Engineer: The target is a bacterial ribonuclease P protein component: MPLPATNRLPLRKERDRLTREGKPFHTHHLTLVMAPTTSSIPRFSILLSKKTAKLAVDRNRIKRVTSAILAELLPSLPPADYLIIPKRSVLDTPHSDLLSDLASLLPKLK

The starting design is an 88-residue minibinder: DDEDVVDKLQEKGQRLIKKAERARDRRDSKEFIKEIRQLIKIFKSYIKDYEEDDDDDDDDDDDIIIFIFQIWINYLEKLLKELEEEAQ

In silico complex, binder last:
Amino acid sequence: MPLPATNRLPLRKERDRLTREGKPFHTHHLTLVMAPTTSSIPRFSILLSKKTAKLAVDRNRIKRVTSAILAELLPSLPPADYLIIPKRSVLDTPHSDLLSDLASLLPKLK
Amino acid sequence: DDEDVVDKLQEKGQRLIKKAERARDRRDSKEFIKEIRQLIKIFKSYIKDYEEDDDDDDDDDDDIIIFIFQIWINYLEKLLKELEEEAQ
Repeated sequence: MPLPATNRLPLRKERDRLTREGKPFHTHHLTLVMAPTTSSIPRFSILLSKKTAKLAVDRNRIKRVTSAILAELLPSLPPADYLIIPKRSVLDTPHSDLLSDLASLLPKLK
Repeated sequence: DDEDVVDKLQEKGQRLIKKAERARDRRDSKEFIKEIRQLIKIFKSYIKDYEEDDDDDDDDDDDIIIFIFQIWINYLEKLLKELEEEAQ
């Protein structure tokens, strides 16, 4: 299931605030940045460069896979602004491993 | 390659944050202050290198890397300030 539009973080508007207030977490397959929000729900932005994946089809697939993992964990995520920077390895990692990797952060997200 | 460097720097940042959080509990933070300062300098040096690499095709991608590194620097500077106050 894709992430609902109501969970979208408007990154262009929030970029400076994320730089000031963000706490970075690094996992095997991604970096997650967490910042306080005035929203009552989690908000996400997935940020992906051509250096991570040159082909647009690969970047689109990384975004879809990452969104699906976030949607599965959505009930467990506290209200905050989240920036997700996935690695190229998302393309060739089984779904269960990606889910476990992101879920490993849950105890650290307060 | 560039992805490997970015990953290794972020891994080091995460390890130092975990160590500093444990050291705050034990009041043993002076050695971590030095390591945190060094990592901040390394992140800043990479930002400078990316800003000087004027590759028109990849300017937006360098902006993403700079953005990620600025987040790490800002968080590490806050942590450093807290640890320095505790070491006084």

Where do they meet?

Analyst: All structures and outcomes here are computed predictions, not measurements. The binder's third helix lies across a hydrophobic patch that includes target Leu11, Pro24, Val33, Leu47, Leu83 and Ile85, with acidic binder residues near target Arg15 and Lys51. Its first helix runs past target His26, Thr31 and Lys87.

Engineer: In that first helix, binder Glu21 forms a salt bridge with target Lys23. What does Glu21→Asn do?

Analyst: It is predicted to be advantageous, and this design becomes the running best. Asn21 has no lasting target contact, so the bridge is gone, but so is a close approach between binder Lys18 and target Lys108. Relief of that repulsion may outweigh the lost attraction.

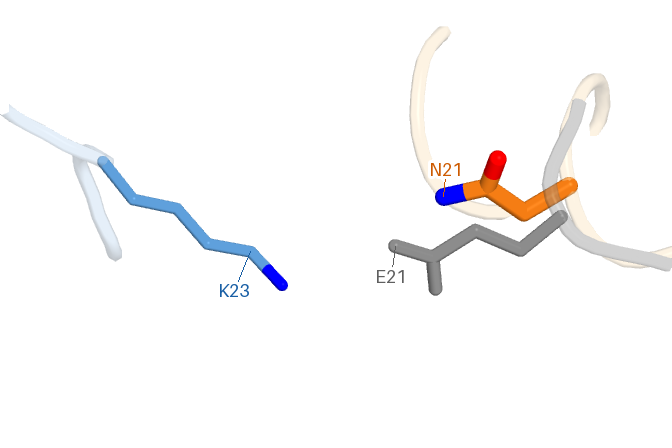
Glu21→Asn near target Lys23, with the old side chain gray, the new one orange and target residues blue. Dashes in these pictures mark polar contacts in a single prediction; the text goes by what most predictions agree on, which may be fewer bonds.

Engineer: With Asn21 in place, binder Glu3 only grazes target Lys51, Thr52, Lys87 and Arg88. What about adding Glu3→Met?

Analyst: Computed binding goes up, so Met3 joins Asn21 in the running best. Methionine rests against target Lys51, while binder Asp7 loses its salt bridge to target Lys87. A flexible nonpolar side chain plausibly suits the hydrocarbon stem of Lys51.

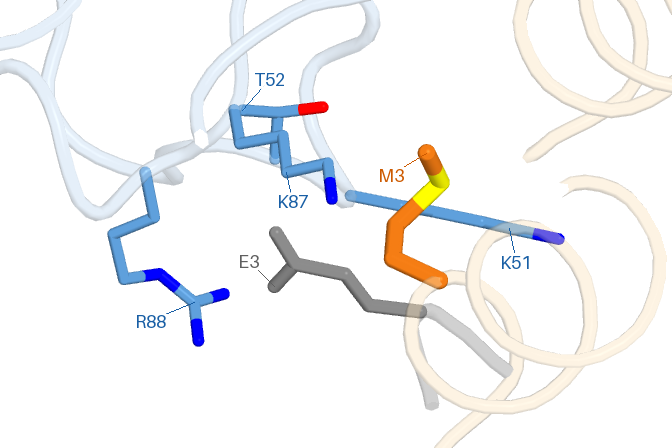
Glu3→Met with target Lys51, Thr52, Lys87 and Arg88.

Engineer: Binder Trp72, in the third helix, leans on target Pro24. How does Trp72→Phe fare?

Analyst: It comes out far behind in the prediction and is dropped. Phe72 touches target Pro24, His26 and Thr31, while first-helix contacts change: binder Gln10 leaves target His26 for Ile85 and Lys87. The smaller ring may let the binder settle into a less favorable position.

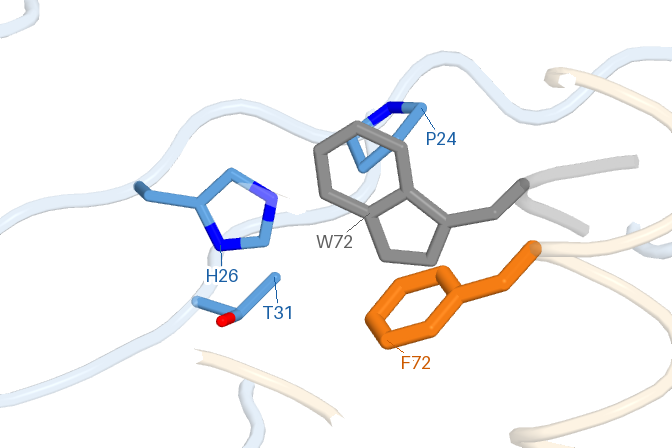
Trp72→Phe with target Pro24, His26 and Thr31.

Engineer: On the same helix, binder Gln70 just brushes target Thr19. And Gln70→Asn?

Analyst: Predicted affinity is about the same, and the running best stands. Asn70 also brushes Thr19, although binder Asn74 loses its hydrogen bond to that residue's backbone. Position 70 seems to contribute little.

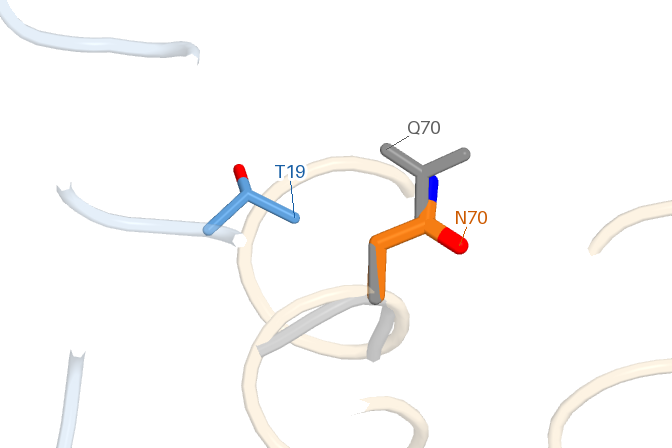
Gln70→Asn beside target Thr19.

Engineer: Binder Asp63, early in the third helix, hydrogen-bonds through its backbone to target Arg15. Does Asp63→Glu matter?

Analyst: It is predicted to be tolerated, with no gain to carry forward. The bond persists, probably because a backbone interaction depends little on side-chain length, and the negative charge is preserved too.

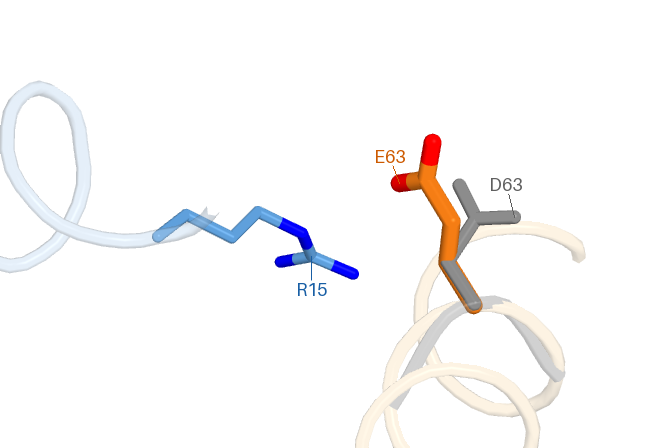
Asp63→Glu beside target Arg15.

Engineer: Binder Gln10, in the first helix, lies against target His26 and Thr31 and hydrogen-bonds to the threonine. What happens with Gln10→Ser?

Analyst: The modelled interaction gets weaker, so glutamine stays. Ser10 still meets His26 but loses both the packing and the bond with Thr31. Serine is polar too, but apparently too short to span the gap.

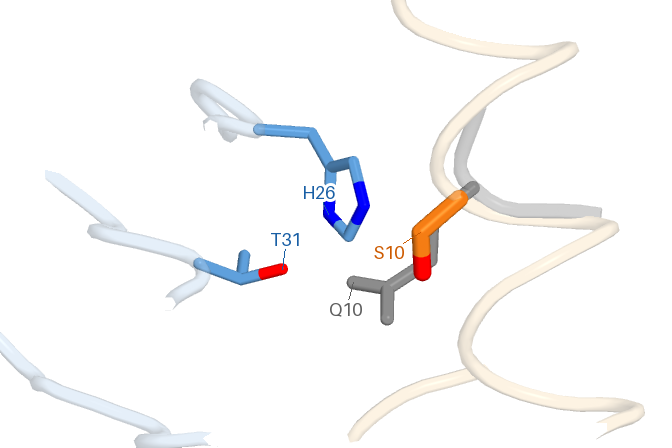
Gln10→Ser with target His26 and Thr31.

Engineer: One turn along, binder Gln14 touches target His26 and hydrogen-bonds to its backbone. What about Gln14→Ser?

Analyst: Computed binding hardly moves, and the mutation is not kept. Ser14 loses the bond and only skims His26, which suggests that this particular hydrogen bond adds little.

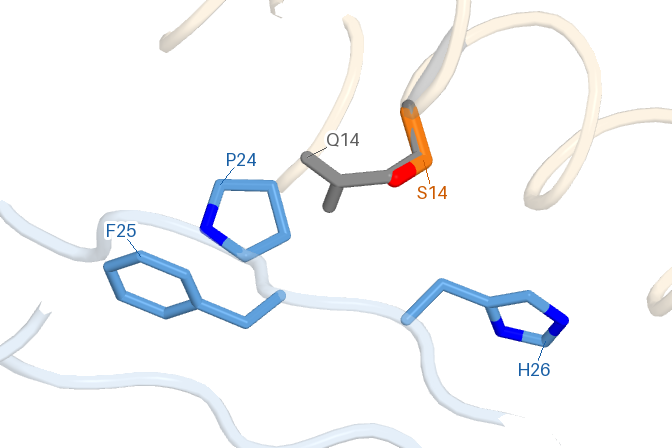
Gln14→Ser with target Pro24, Phe25 and His26.

Engineer: Back at binder Gln70 and its faint contact with target Thr19, how does Gln70→Ser compare?

Analyst: It comes out level in the prediction, leaving the running best unchanged. As with asparagine, the faint contact remains and binder Asn74 loses its bond to Thr19. A long side chain appears unnecessary here.

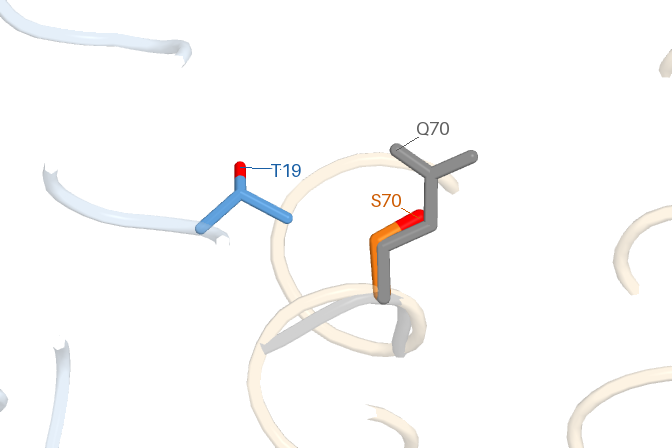
Gln70→Ser beside target Thr19.

Engineer: Gln14→Phe puts a ring where the binder's glutamine contacts target His26 and bonds to its backbone. What follows?

Analyst: Predicted affinity decreases, and Gln14 remains. Phe14 spreads over target Pro24, Phe25, His26 and Thr31. Elsewhere, binder Asp2 and Met3 leave target Lys51, binder Asp4 meets it, and binder Asp58 pairs with target Lys50. Since serine gives up the hydrogen bond without penalty, the likelier cause is the ring's bulk shifting the binder.

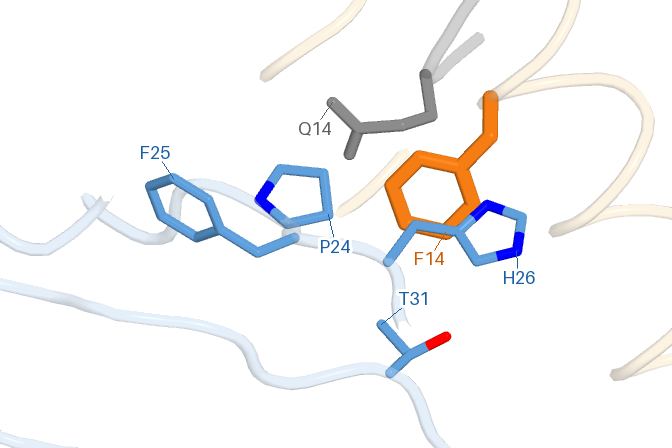
Gln14→Phe with target Pro24, Phe25, His26 and Thr31.

Engineer: Binder Asp61, in the third helix, sits against target Ser49, Lys50 and Lys51, hydrogen-bonding to Ser49 and the Lys50 backbone. What does Asp61→Glu do?

Analyst: The modelled interaction is essentially unchanged, so Asp61 stays. Glu61 makes the same contacts, suggesting there is room for a slightly longer acid.

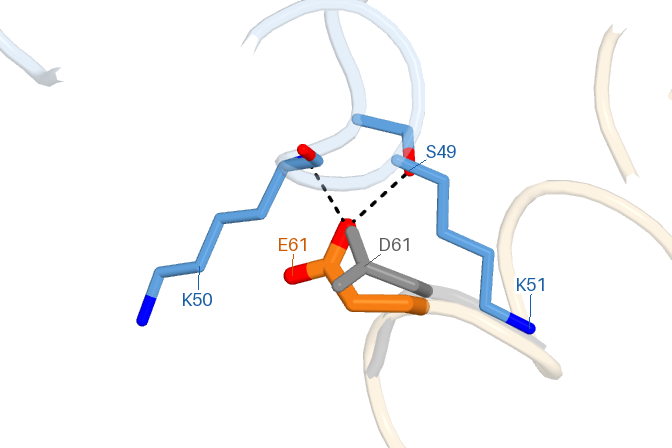
Asp61→Glu with target Ser49, Lys50 and Lys51.

Engineer: Farther along, binder Asn74 rests on target Thr19 and bonds to its backbone. And Asn74→Ser?

Analyst: This is predicted to be tolerated, without displacing the running best. Ser74 gives up the packing but hydrogen-bonds to the backbones of target Thr19 and Arg20, perhaps an even trade.

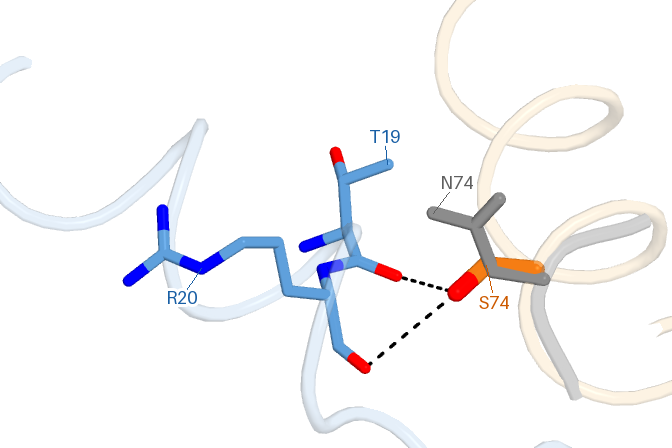
Asn74→Ser with target Thr19 and Arg20.

Engineer: Binder Ile64, also in the third helix, nestles against target Leu47 and Ser49. How does Ile64→Trp turn out?

Analyst: Computed binding goes down sharply, and the design is set aside. Trp64 keeps both neighbors and reaches target Ile85, while binder Ile71 picks up target Thr19. The contacts alone don't explain the drop; the large, rigid ring may fit poorly in a space suited to isoleucine.

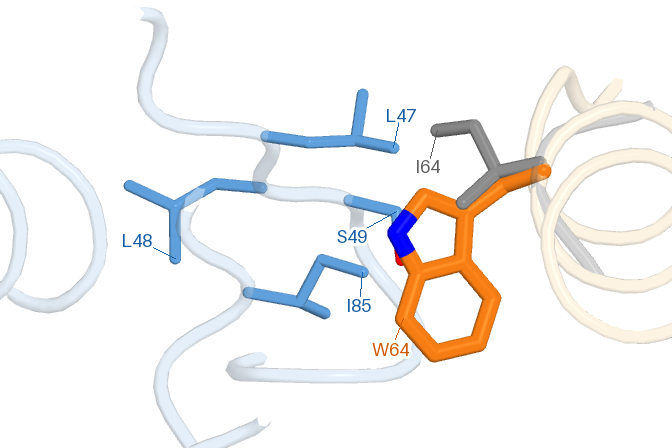
Ile64→Trp with target Leu47, Leu48, Ser49 and Ile85.

Engineer: What about Gln14→Thr, again replacing the binder glutamine that touches and bonds to target His26?

Analyst: Predicted affinity holds steady, as does the running best. Like serine, Thr14 scarcely reaches His26. That fits a position where small polar residues are accommodated and the hydrogen bond is optional.

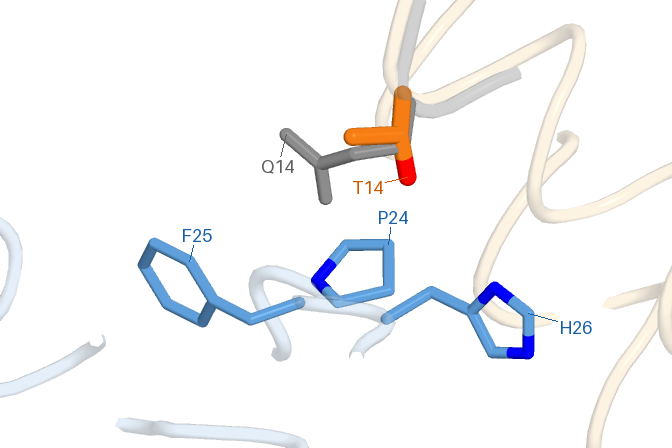
Gln14→Thr with target Pro24, Phe25 and His26.

Engineer: Near the start of the first helix, binder Met3 lies along target Lys51. What comes of Met3→Leu?

Analyst: The two designs are about even in the prediction, and methionine is retained. Leu3 contacts target Lys51 and Thr52, while binder Asp2 stops packing against Lys51 and binder Asp61 loses its bond to target Ser49. Either nonpolar side chain seems to serve.

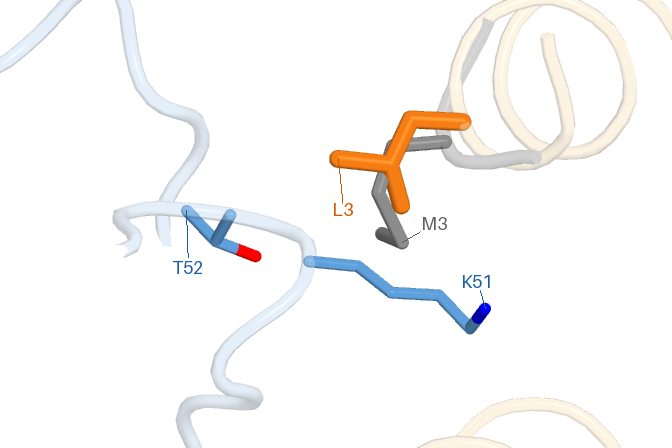
Met3→Leu with target Lys51 and Thr52.

Engineer: A turn away, binder Asp7 touches target Lys87. Does Asp7→Glu change anything?

Analyst: Computed binding stays much the same, so it is not adopted. Glu7 touches Lys87 without restoring the earlier salt bridge, and the added reach apparently offers nothing.

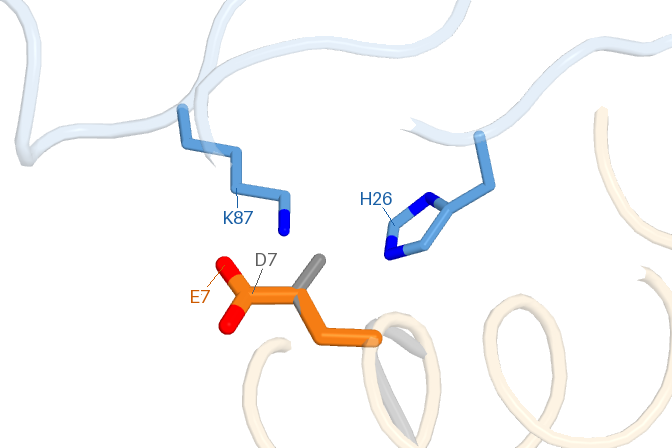
Asp7→Glu with target His26 and Lys87.

Engineer: Returning to binder Trp72, which rests on target Pro24, what does Trp72→Tyr do?

Analyst: The modelled interaction gets much weaker, and tryptophan stays. Tyr72 still meets Pro24, and it also touches and hydrogen-bonds to target His26. In the first helix, binder Gln10 moves from His26 to target Ile85 and Lys87, binder Asp7 leaves Lys87, and binder Gln14 loses its bond to the His26 backbone. Phenylalanine brings a similar shift of Gln10, so tryptophan's larger ring may keep the first helix seated in a way that neither single ring can.

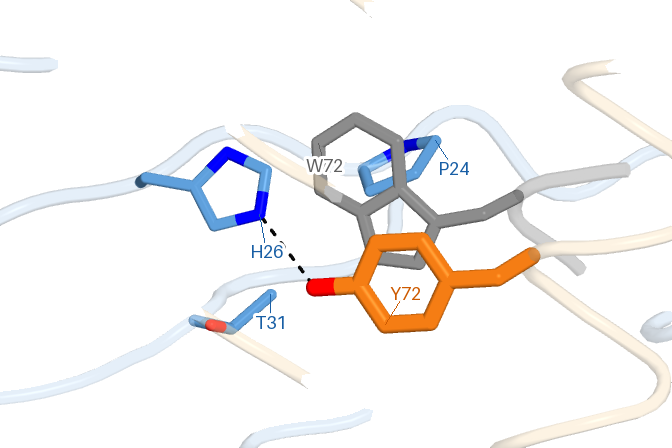
Trp72→Tyr with target Pro24, His26 and Thr31.

Engineer: Binder Ile65, in the third helix, makes glancing contact with target Lys51. How about Ile65→Lys?

Analyst: It is predicted to be tolerated, though the running best keeps isoleucine. Lys65 finds no stable partner on the target, and binder Asp2 and Met3 lose hold of Lys51. Meanwhile, binder Asp7 regains its salt bridge to target Lys87 and touches target His26, to which binder Gln10 now hydrogen-bonds. These changes may cancel out.

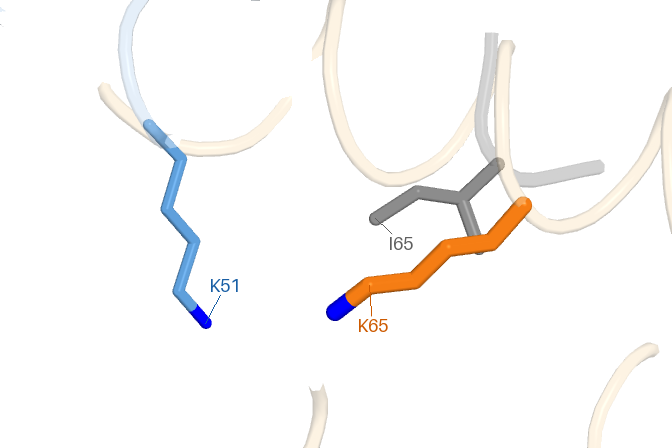
Ile65→Lys near target Lys51.

Engineer: Binder Leu39, in the second helix, has no persistent contact with the target. What does Leu39→Ala do?

Analyst: It is predicted to be severely damaging and is discarded. Ala39 makes no lasting target contact either. The only interface loss is binder Asp2's packing against target Lys51, which some tolerated designs also lose. Leucine more likely supports the binder's own core, holding the contacting helices in position.

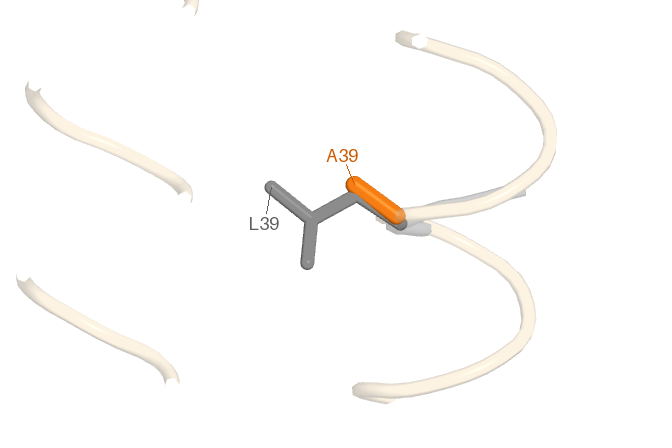
Leu39→Ala in the binder, with no target residue near enough to be drawn.

Engineer: Which design is best overall?

Analyst: Glu3→Met + Glu21→Asn comes out far ahead of the start in the prediction, with a confidently modelled interface. Its sequence is: DDMDVVDKLQEKGQRLIKKANRARDRRDSKEFIKEIRQLIKIFKSYIKDYEEDDDDDDDDDDDIIIFIFQIWINYLEKLLKELEEEAQ

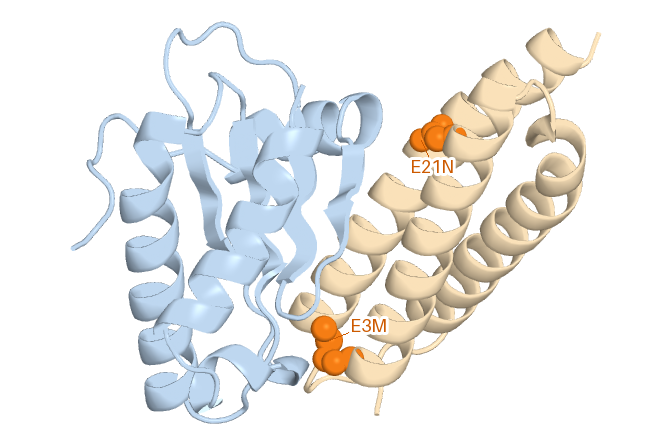
The whole final complex, with the target pale blue, the binder pale orange and the Met3 and Asn21 side chains as orange spheres.

Engineer: So what does this target want from a binder?

Analyst: The predictions favor a closely fitted hydrophobic helix with polar edges. Binder Ile64 sits on target Leu47 and Ser49, and binder Trp72 on target Pro24. Binder Phe67, Ile68, Ile71 and Tyr75 complete that face, though no mutation tests them. Binder Gln10 supplies the reach to bond with target Thr31, and either acid serves at binder positions 7, 61 and 63.

They also favor methionine or leucine at binder position 3, beside target Lys51, and asparagine over glutamate at binder position 21. Smaller polar residues are acceptable at binder positions 14, 70 and 74. The changes to avoid in the binder are bulky rings at 14 or 64, a smaller aromatic at 72, a short side chain at 10 and trimming Leu39. Touching more target residues does not by itself raise predicted affinity.